# Fitting a nanobody to a phage head-tail joining protein

The site on this phage head-tail joining protein from Paracoccaceae poses a problem of mixed chemistry. Aliphatic side chains lie among charged and polar groups, so a binder must cover the nonpolar surface while replacing the hydrogen bonds that neighboring groups make with water.

Target sequence: MAQTQGAPLSRGKELLIRDRLVTFERRAETGRNALNEPTFTWAEIGRSWGAVENLGAQEQVALQTEGMVAAVRVLVLDTPLARSVSLVDRIRVLGETWDLVGRGPHAVRRGIFAFTAARASPGVAP

Starting nanobody (VHH): DVQLVESGGGLVQPGGSLRLSCAASESLLNFPIMAWYRQGPGEQRELVAVIFLSGSTSYADSVKGRFTISRDNAKNMVYLLMSNLRPEDTAVYYCNRKDGDPWGQGTQVTVSS

Backbone model:
């Protein structure tokens, strides 16, 4: 049987179940518009299995925009792909597109790389 | 500490347009969220618009469809294009990172006939 989820990595504090498909995307220039401004599209640069967790209370306060921004922590294996993702990139998970506001190795869980992901504004009309 | 210098304010008639600029003293790549705020006479400072490094934006309801925030990370500049200005848009406008200190001096926008 093919493995569709990542194996548990650590028994440090608790098992991490990475059961969400995380897709990483990067802007790729596609040309210029009628005003000679660059245009872009989002292209997939890779996928990883991940876990999605709520932020801690202090971190939620630091990111607060009441009612306009939802934020989560996304945990994936610490791989060259994960490390290549920067804050100008974005992720898709839970059927939504998320902007990145933080990244780095997980402080406690060995072999785990963490992203702090936020939605720009669920209620904004273009 | 980052220094932020706002400019581009002025006196404008209702219905007019202005483009505000914000120059940052260090790379904007250090600031995943940049924002414009405004403070009217005797009022609390309020969030007007935000922009992520990705280019995603969000606006206060009072300015949706009229204001556009943008950022040029290569030039360390953040902009606010304001269109169809109204007297209630009169305020000192500030740029800042979403959760940061210190604040710049701001730039005054006055909309009056």
């Amino acid at each position: 049987m093919a493995q569709t989820q990542g194996a548990p990595l650590s028994r440090g504090k608790e098992l991490l179940i990475r059961d969400r498909l995380v897709t990483f995307e990067r802007r790729a220039e596609t040309g210029r518009n009628a005003l000679n401004e660059p245009t872009f599209t989002w292209a997939e640069i890779g996928r990883s299995w991940g876990a999605v967790e709520n932020l801690g209370a202090q971190e939620q306060v630091a990111l607060q925009t009441e009612g306009m921004v939802a934020a989560v922590r996304v945990l994936v294996l610490d791989t060259p792909l994960a490390r290549s993702v920067s804050l100008v990139d974005r992720i898709r998970v839970l059927g939504e597109t998320w902007d990145l506001v933080g990244r780095g190795p997980h402080a406690v869980r060995r072999g785990i790389f963490a992203f702090t992901a936020a939605r720009a504004s669920p209620g904004v009309a273009p | 500490d980052v220094q932020l210098v706002e400019s581009g304010g002025g006196l404008v008639q209702p219905g007019g347009s202005l483009r505000l600029s914000c120059a940052a003293s260090e790379s904007l790549l250090n600031f995943p969220i940049m924002a414009w705020y405004r403070q009217g006479p005797g009022e609390q400072r309020e969030l007007v618009a935000v922009i992520f490094l990705s280019g995603s934006t969000s606006y206060a309801d009072s300015v949706k469809g009229r204001f556009t925030i943008s950022r040029d990370n290569a030039k360390n500049m953040v902009y606010l294009l304001m269109s169809n200005l109204r007297p209630e848009d009169t305020a000192v406008y500030y740029c800042n990172r979403k959760d940061g200190d210190p604040w710049g001096q701001g730039t005054q926008v006055t909309v009056s006939s």

Residues are numbered sequentially along each chain, without an antibody scheme. Every structure here is a prediction, and every binding outcome is inferred from those structures, never measured. Each design is made from, and compared with, the best so far, called the template.

## 1. S54F

The binder's S54, in CDR2, lies against target W42 and hydrogen bonds to target D99 and, through its backbone, to target R27. With S54F, predicted binding is weaker. The design cannot be placed reliably, so its contacts are unknown, but the lost hydroxyl and the bulky ring are both plausible causes.

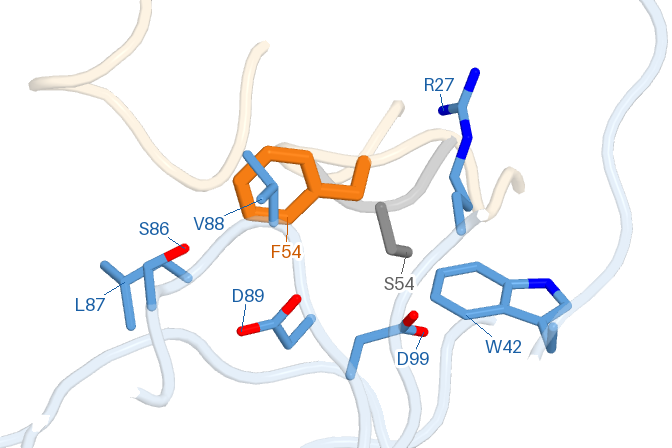
S54F, laid onto the template's pose near target R27, W42 and D99, with the old side chain gray, the new one orange and target residues blue. In every panel, a dashed line is a polar contact in that particular model; the text goes by what most predictions agree on, which may be fewer bonds.

## 2. S58T

S58T adds a methyl group to a CDR2 serine that touches target M68 and A120. Predicted affinity is about the same, and the template stands. Threonine keeps only the A120 contact, so the extra carbon seems to bring no net gain in packing.

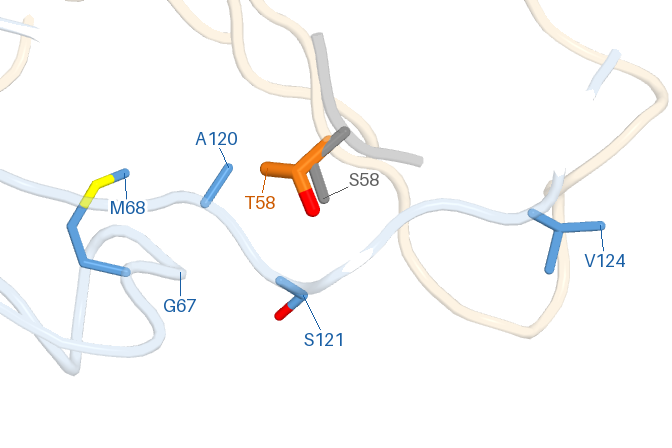
S58T beside target M68 and A120.

## 3. L53M and K98G

L53M changes a CDR2 leucine resting on target L87 and V88, while K98G removes a CDR3 lysine that hydrogen bonds to target T65. The design is expected to be a stronger binder and becomes the template.

Methionine keeps both of leucine's partners, and glycine only grazes target A62 and L63. The binder's I33 gains contact with target L63, while its F52 loses target A120. Removing the long, charged lysine may let nonpolar surfaces meet, but neither edit can be credited alone.

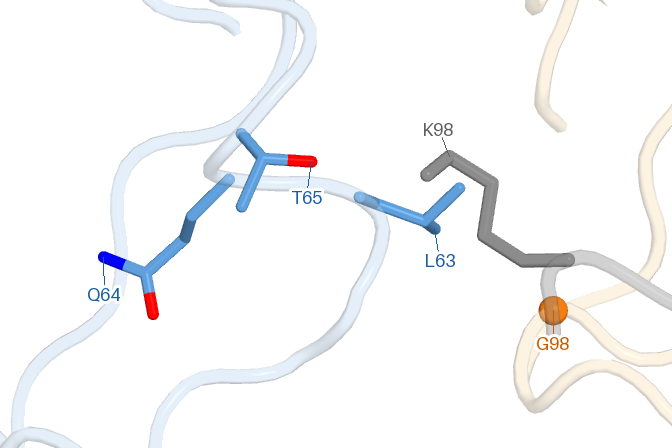
K98G near target L63, Q64 and T65.

## 4. M53L and S58K

M53L restores leucine against target L87 and V88. S58K replaces a serine that now hydrogen bonds to the backbone of target M68 and touches target A120. Together they are predicted to diminish binding, and neither is kept.

The binder shifts: leucine reaches only target L87, lysine lies on target M68, and the binder's I33 leaves target L63. A charge may suit this nonpolar patch poorly, although the reversion could also contribute.

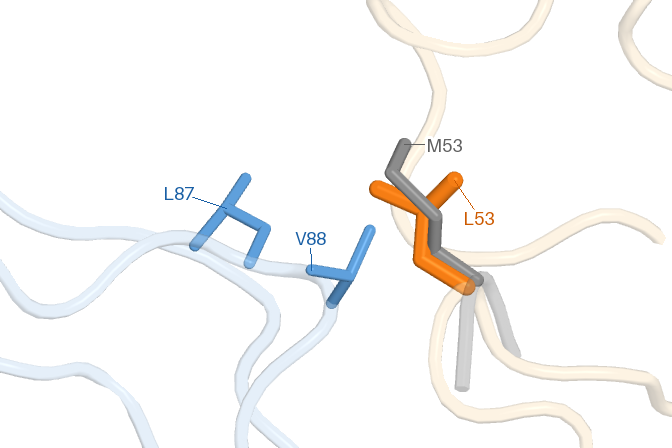
M53L beside target L87 and V88.

## 5. Y59V

The binder's Y59, in CDR2, makes only glancing contact with target M68. Y59V leaves predicted binding essentially unchanged and is not adopted. Valine is just as peripheral, suggesting that the ring contributes little. The hydrogen bond from the binder's S58 to the target M68 backbone disappears without evident cost.

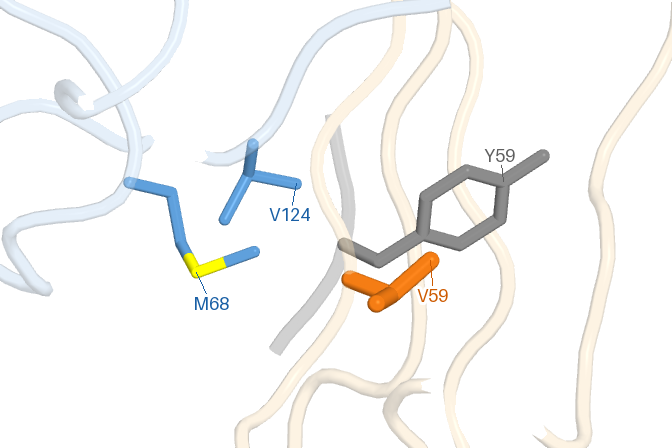
Y59V near target M68 and V124.

## 6. G98S

G98S puts a small polar side chain on the CDR3 glycine that skims target A62 and L63. Predicted affinity holds level, so glycine stays. Serine settles against L63, which suggests that there is room for a small side chain but little reward for one.

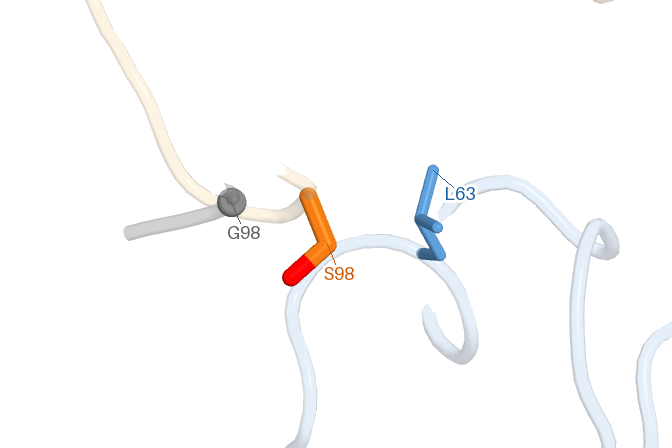
G98S beside target L63.

## 7. F52I

In CDR2, the ring of F52 spans the target's strand residues V69, D99, V101 and A118. F52I is expected to make a much weaker binder and is discarded. No reliable pose emerges. Isoleucine is also hydrophobic, so the likely problem is shape: a short, branched chain cannot cover the same area as a flat ring.

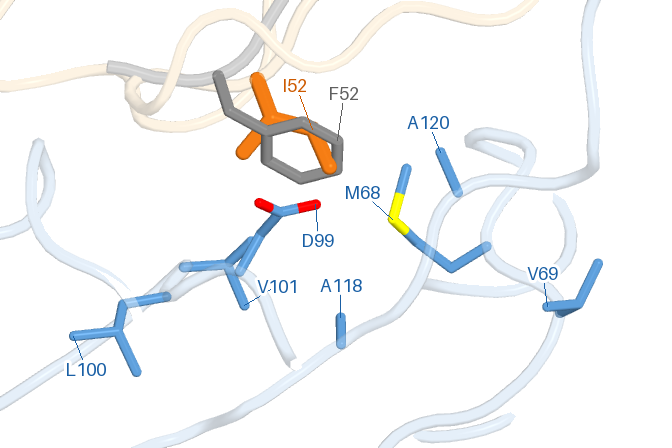
F52I among target V69, D99, V101 and A118.

## 8. I33L

I33L moves the branch point of a CDR1 side chain that contacts target L63 and V101. Predicted binding is much as before, and the template keeps isoleucine. Leucine meets the same two residues, so this patch apparently accepts either shape at this size.

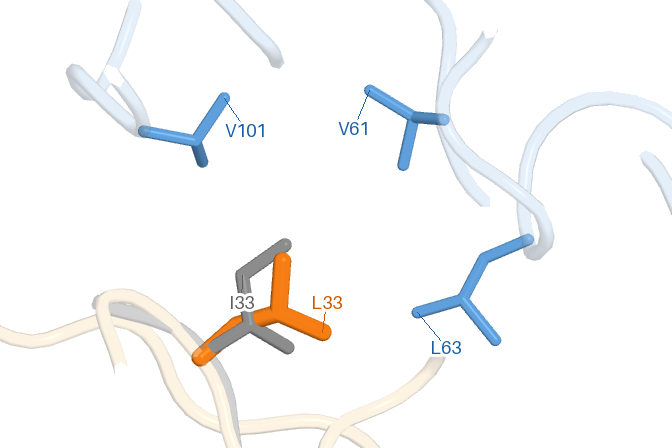
I33L near target V61, L63 and V101.

## 9. G98D

G98D introduces a carboxylate where the binder's glycine lightly brushes target A62 and L63. Predicted affinity decreases, and the edit is dropped. Aspartate makes only marginal contact with target A62, L63 and T65, and the binder's I33 loses its hold on L63. Since serine is tolerated, the likely burden is a charge with no partner beside nonpolar side chains.

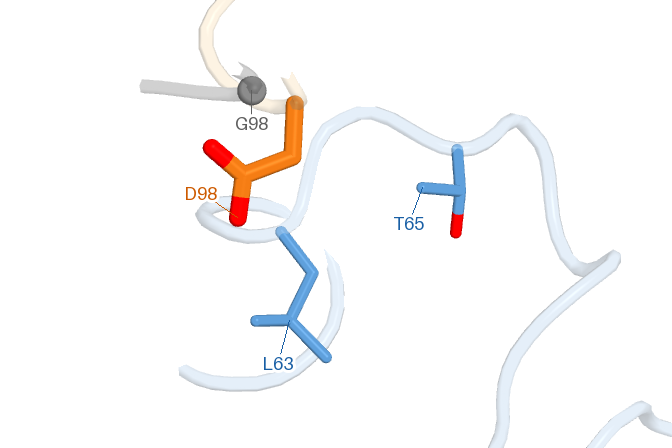
G98D near target L63 and T65.

## 10. S58V

S58V removes the hydroxyl of the CDR2 serine that bonds to the target M68 backbone and touches target A120. The edit is predicted to boost binding and enters the template.

Valine packs against both residues. In the binder's framework, Y37 gains a hydrogen bond to the backbone of target Q64, and the L47 backbone gains one to target E66, although the binder's I33 loses its packing with target L63. Threonine has nearly the same shape and brought no gain on an earlier template, so a fully nonpolar side chain may be what counts.

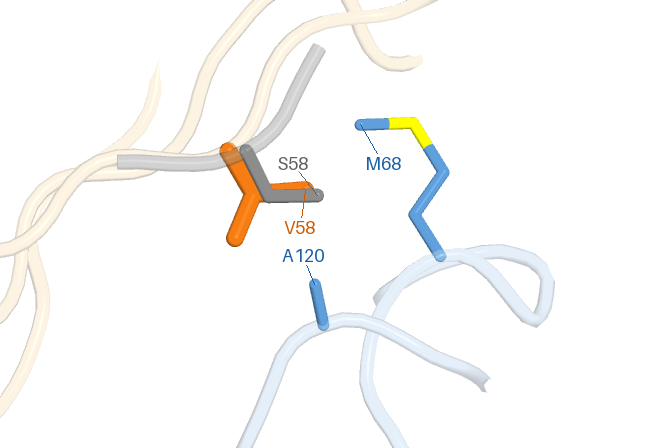
S58V beside target M68 and A120.

## 11. S54T

In this template, the binder's S54 hydrogen bonds to target D99. S54T has no clear effect on predicted affinity, and serine is retained. Threonine keeps that bond, adds a backbone bond to target R27, and packs against target W42, V88 and D99. The binder's V50 also meets target V69. The preserved hydroxyl may explain why threonine is tolerated where phenylalanine was not, but it is unclear why the added contacts bring no gain.

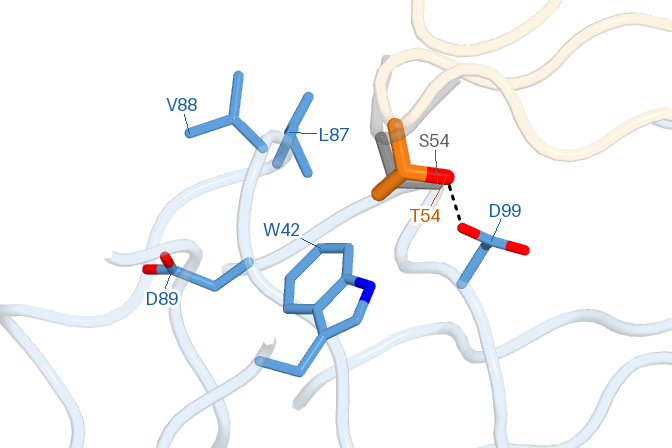
S54T among target W42, V88 and D99.

## 12. D99Y

The binder has its own D99, in CDR3, whose backbone hydrogen bonds to target Q64. With D99Y, predicted affinity increases, and this design becomes the template. Tyrosine lies against the target's helical residues A62 and L63. Exchanging a carboxylate for a broad ring probably buries nonpolar surface that aspartate could not use.

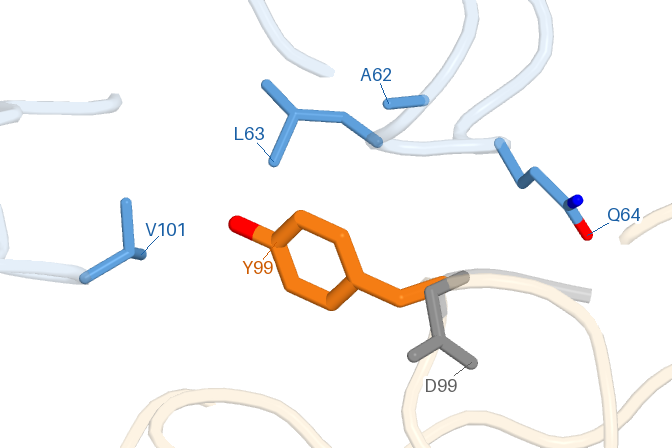
The binder's D99Y near target A62, L63 and Q64.

## 13. F52L and G98A

F52L replaces the ring covering target V69, D99, V101 and A118, and G98A adds a methyl at the fringe of target A62, L63 and Q64. Predicted binding is far weaker, so the template is unchanged.

Leucine contacts only target D99 and R119, while alanine hardly reaches target A62 and L63. The binder's M53 loses target L87, and its S56 loses a hydrogen bond to target D99. New contacts from the binder's P32, Y37 and S54 evidently do not compensate. Given F52I, loss of the ring is the likelier cause, though alanine's share is not isolated.

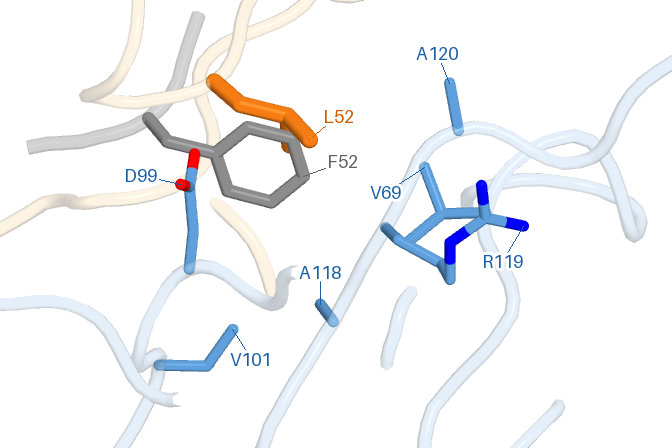
F52L among target V69, D99, V101, A118 and R119.

## 14. M53L and G100A

M53L alters the side chain on target L87 and V88, and G100A changes a CDR3 glycine whose backbone bonds to target Q64. This pair is expected to give a weaker binder and is set aside.

Both positions keep their contacts, but the binder's Y99 leaves target A62 and L63 to pack and hydrogen bond with target Q64. Alanine may restrict the loop and redirect the neighboring ring, although a cost from leucine cannot be excluded.

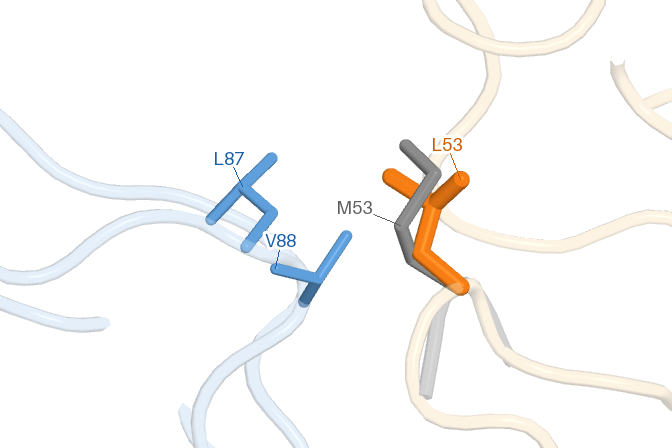
M53L with target L87 and V88.

## 15. Y99I

Y99I substitutes a branched aliphatic chain for the CDR3 ring on target A62 and L63. Predicted affinity decreases, and tyrosine stays. Isoleucine retains only A62, and the backbone bond from the binder's G100 to target Q64 is lost. Nonpolar character alone seems insufficient without the ring's reach.

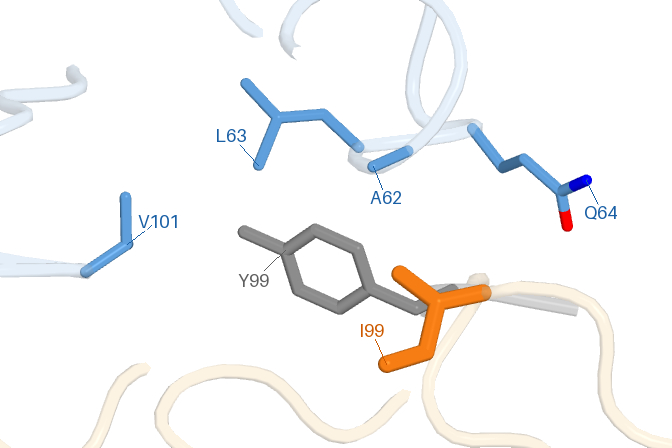
Y99I near target A62, L63 and Q64.

## 16. I33W

The binder's I33 now sits just within reach of target L63, T65 and V101. I33W is predicted to diminish binding sharply and is not carried forward. Tryptophan presses against all three, but the adjacent binder residue P32 loses target L87. As leucine was tolerated, the large indole may wedge CDR1 away from its seat, though the contacts alone do not explain so large a loss.

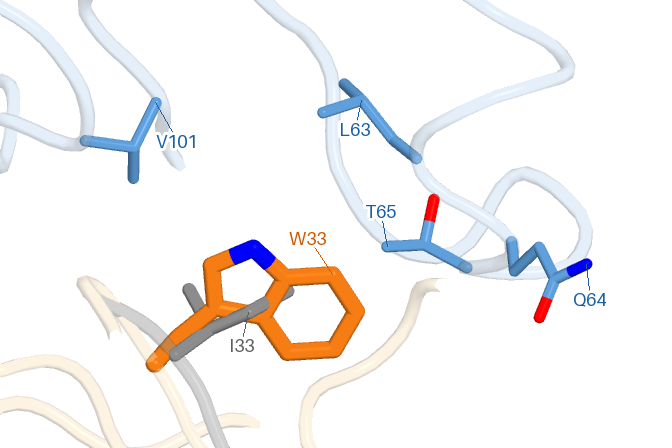
I33W among target L63, T65 and V101.

## 17. Y99V

Y99V places a short, branched side chain where the binder's tyrosine covers target A62 and L63. Predicted binding is weaker, leaving the template as it is. Valine merely grazes target A62 and Q64. As with isoleucine, it appears too short to cover both helical residues.

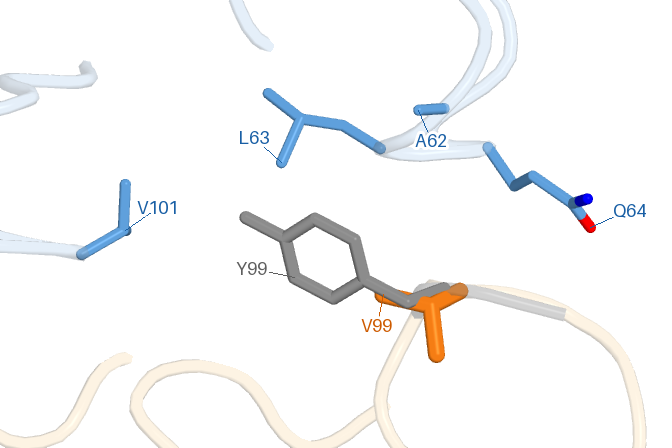
Y99V near target A62, L63 and Q64.

## What this target wants from a binder

The best overall is design 12, which carries L53M, S58V, K98G and D99Y. It has a confidently modelled interface and is expected to be a much stronger binder than the starting nanobody.

Final sequence: DVQLVESGGGLVQPGGSLRLSCAASESLLNFPIMAWYRQGPGEQRELVAVIFMSGSTVYADSVKGRFTISRDNAKNMVYLLMSNLRPEDTAVYYCNRGYGDPWGQGTQVTVSS

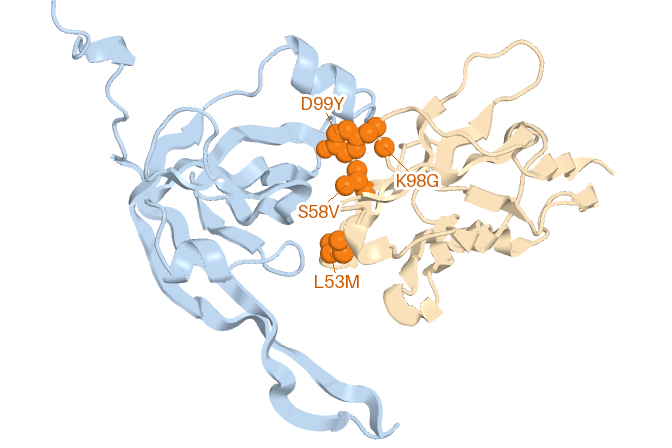
The final complex, with the target pale blue, the binder pale orange and the side chains that differ from the start as orange spheres.

The predictions favor an interface centered on CDR2, with an aromatic F52 across target V69, D99, V101 and A118. Beside it, the binder's S54 and S56 offer small hydroxyl groups to target D99, and threonine also serves at 54. Position 58 does best with compact, nonpolar valine on target M68 and A120. The binder's M53 covers target L87 and V88, though its predicted benefit appears only together with G98.

In CDR3, the predictions favor tyrosine at 99 over target A62 and L63, with glycine or serine before it and glycine retained after it. The binder's G100 and Y37 hydrogen bond to target Q64, and its L47 lies along target T65, E66 and M68. In CDR1, P32 rests on target L87 and V101, and position 33 suits a medium-sized aliphatic residue.

The largest predicted losses accompany an aliphatic replacement for the binder's F52 or a tryptophan at 33. Also disfavored are phenylalanine at 54, aspartate at 98, isoleucine or valine at 99 and, less certainly, lysine at 58 and alanine at 100. Extra contacts alone do not raise predicted affinity here: each side chain needs to match its patch without displacing its neighbors.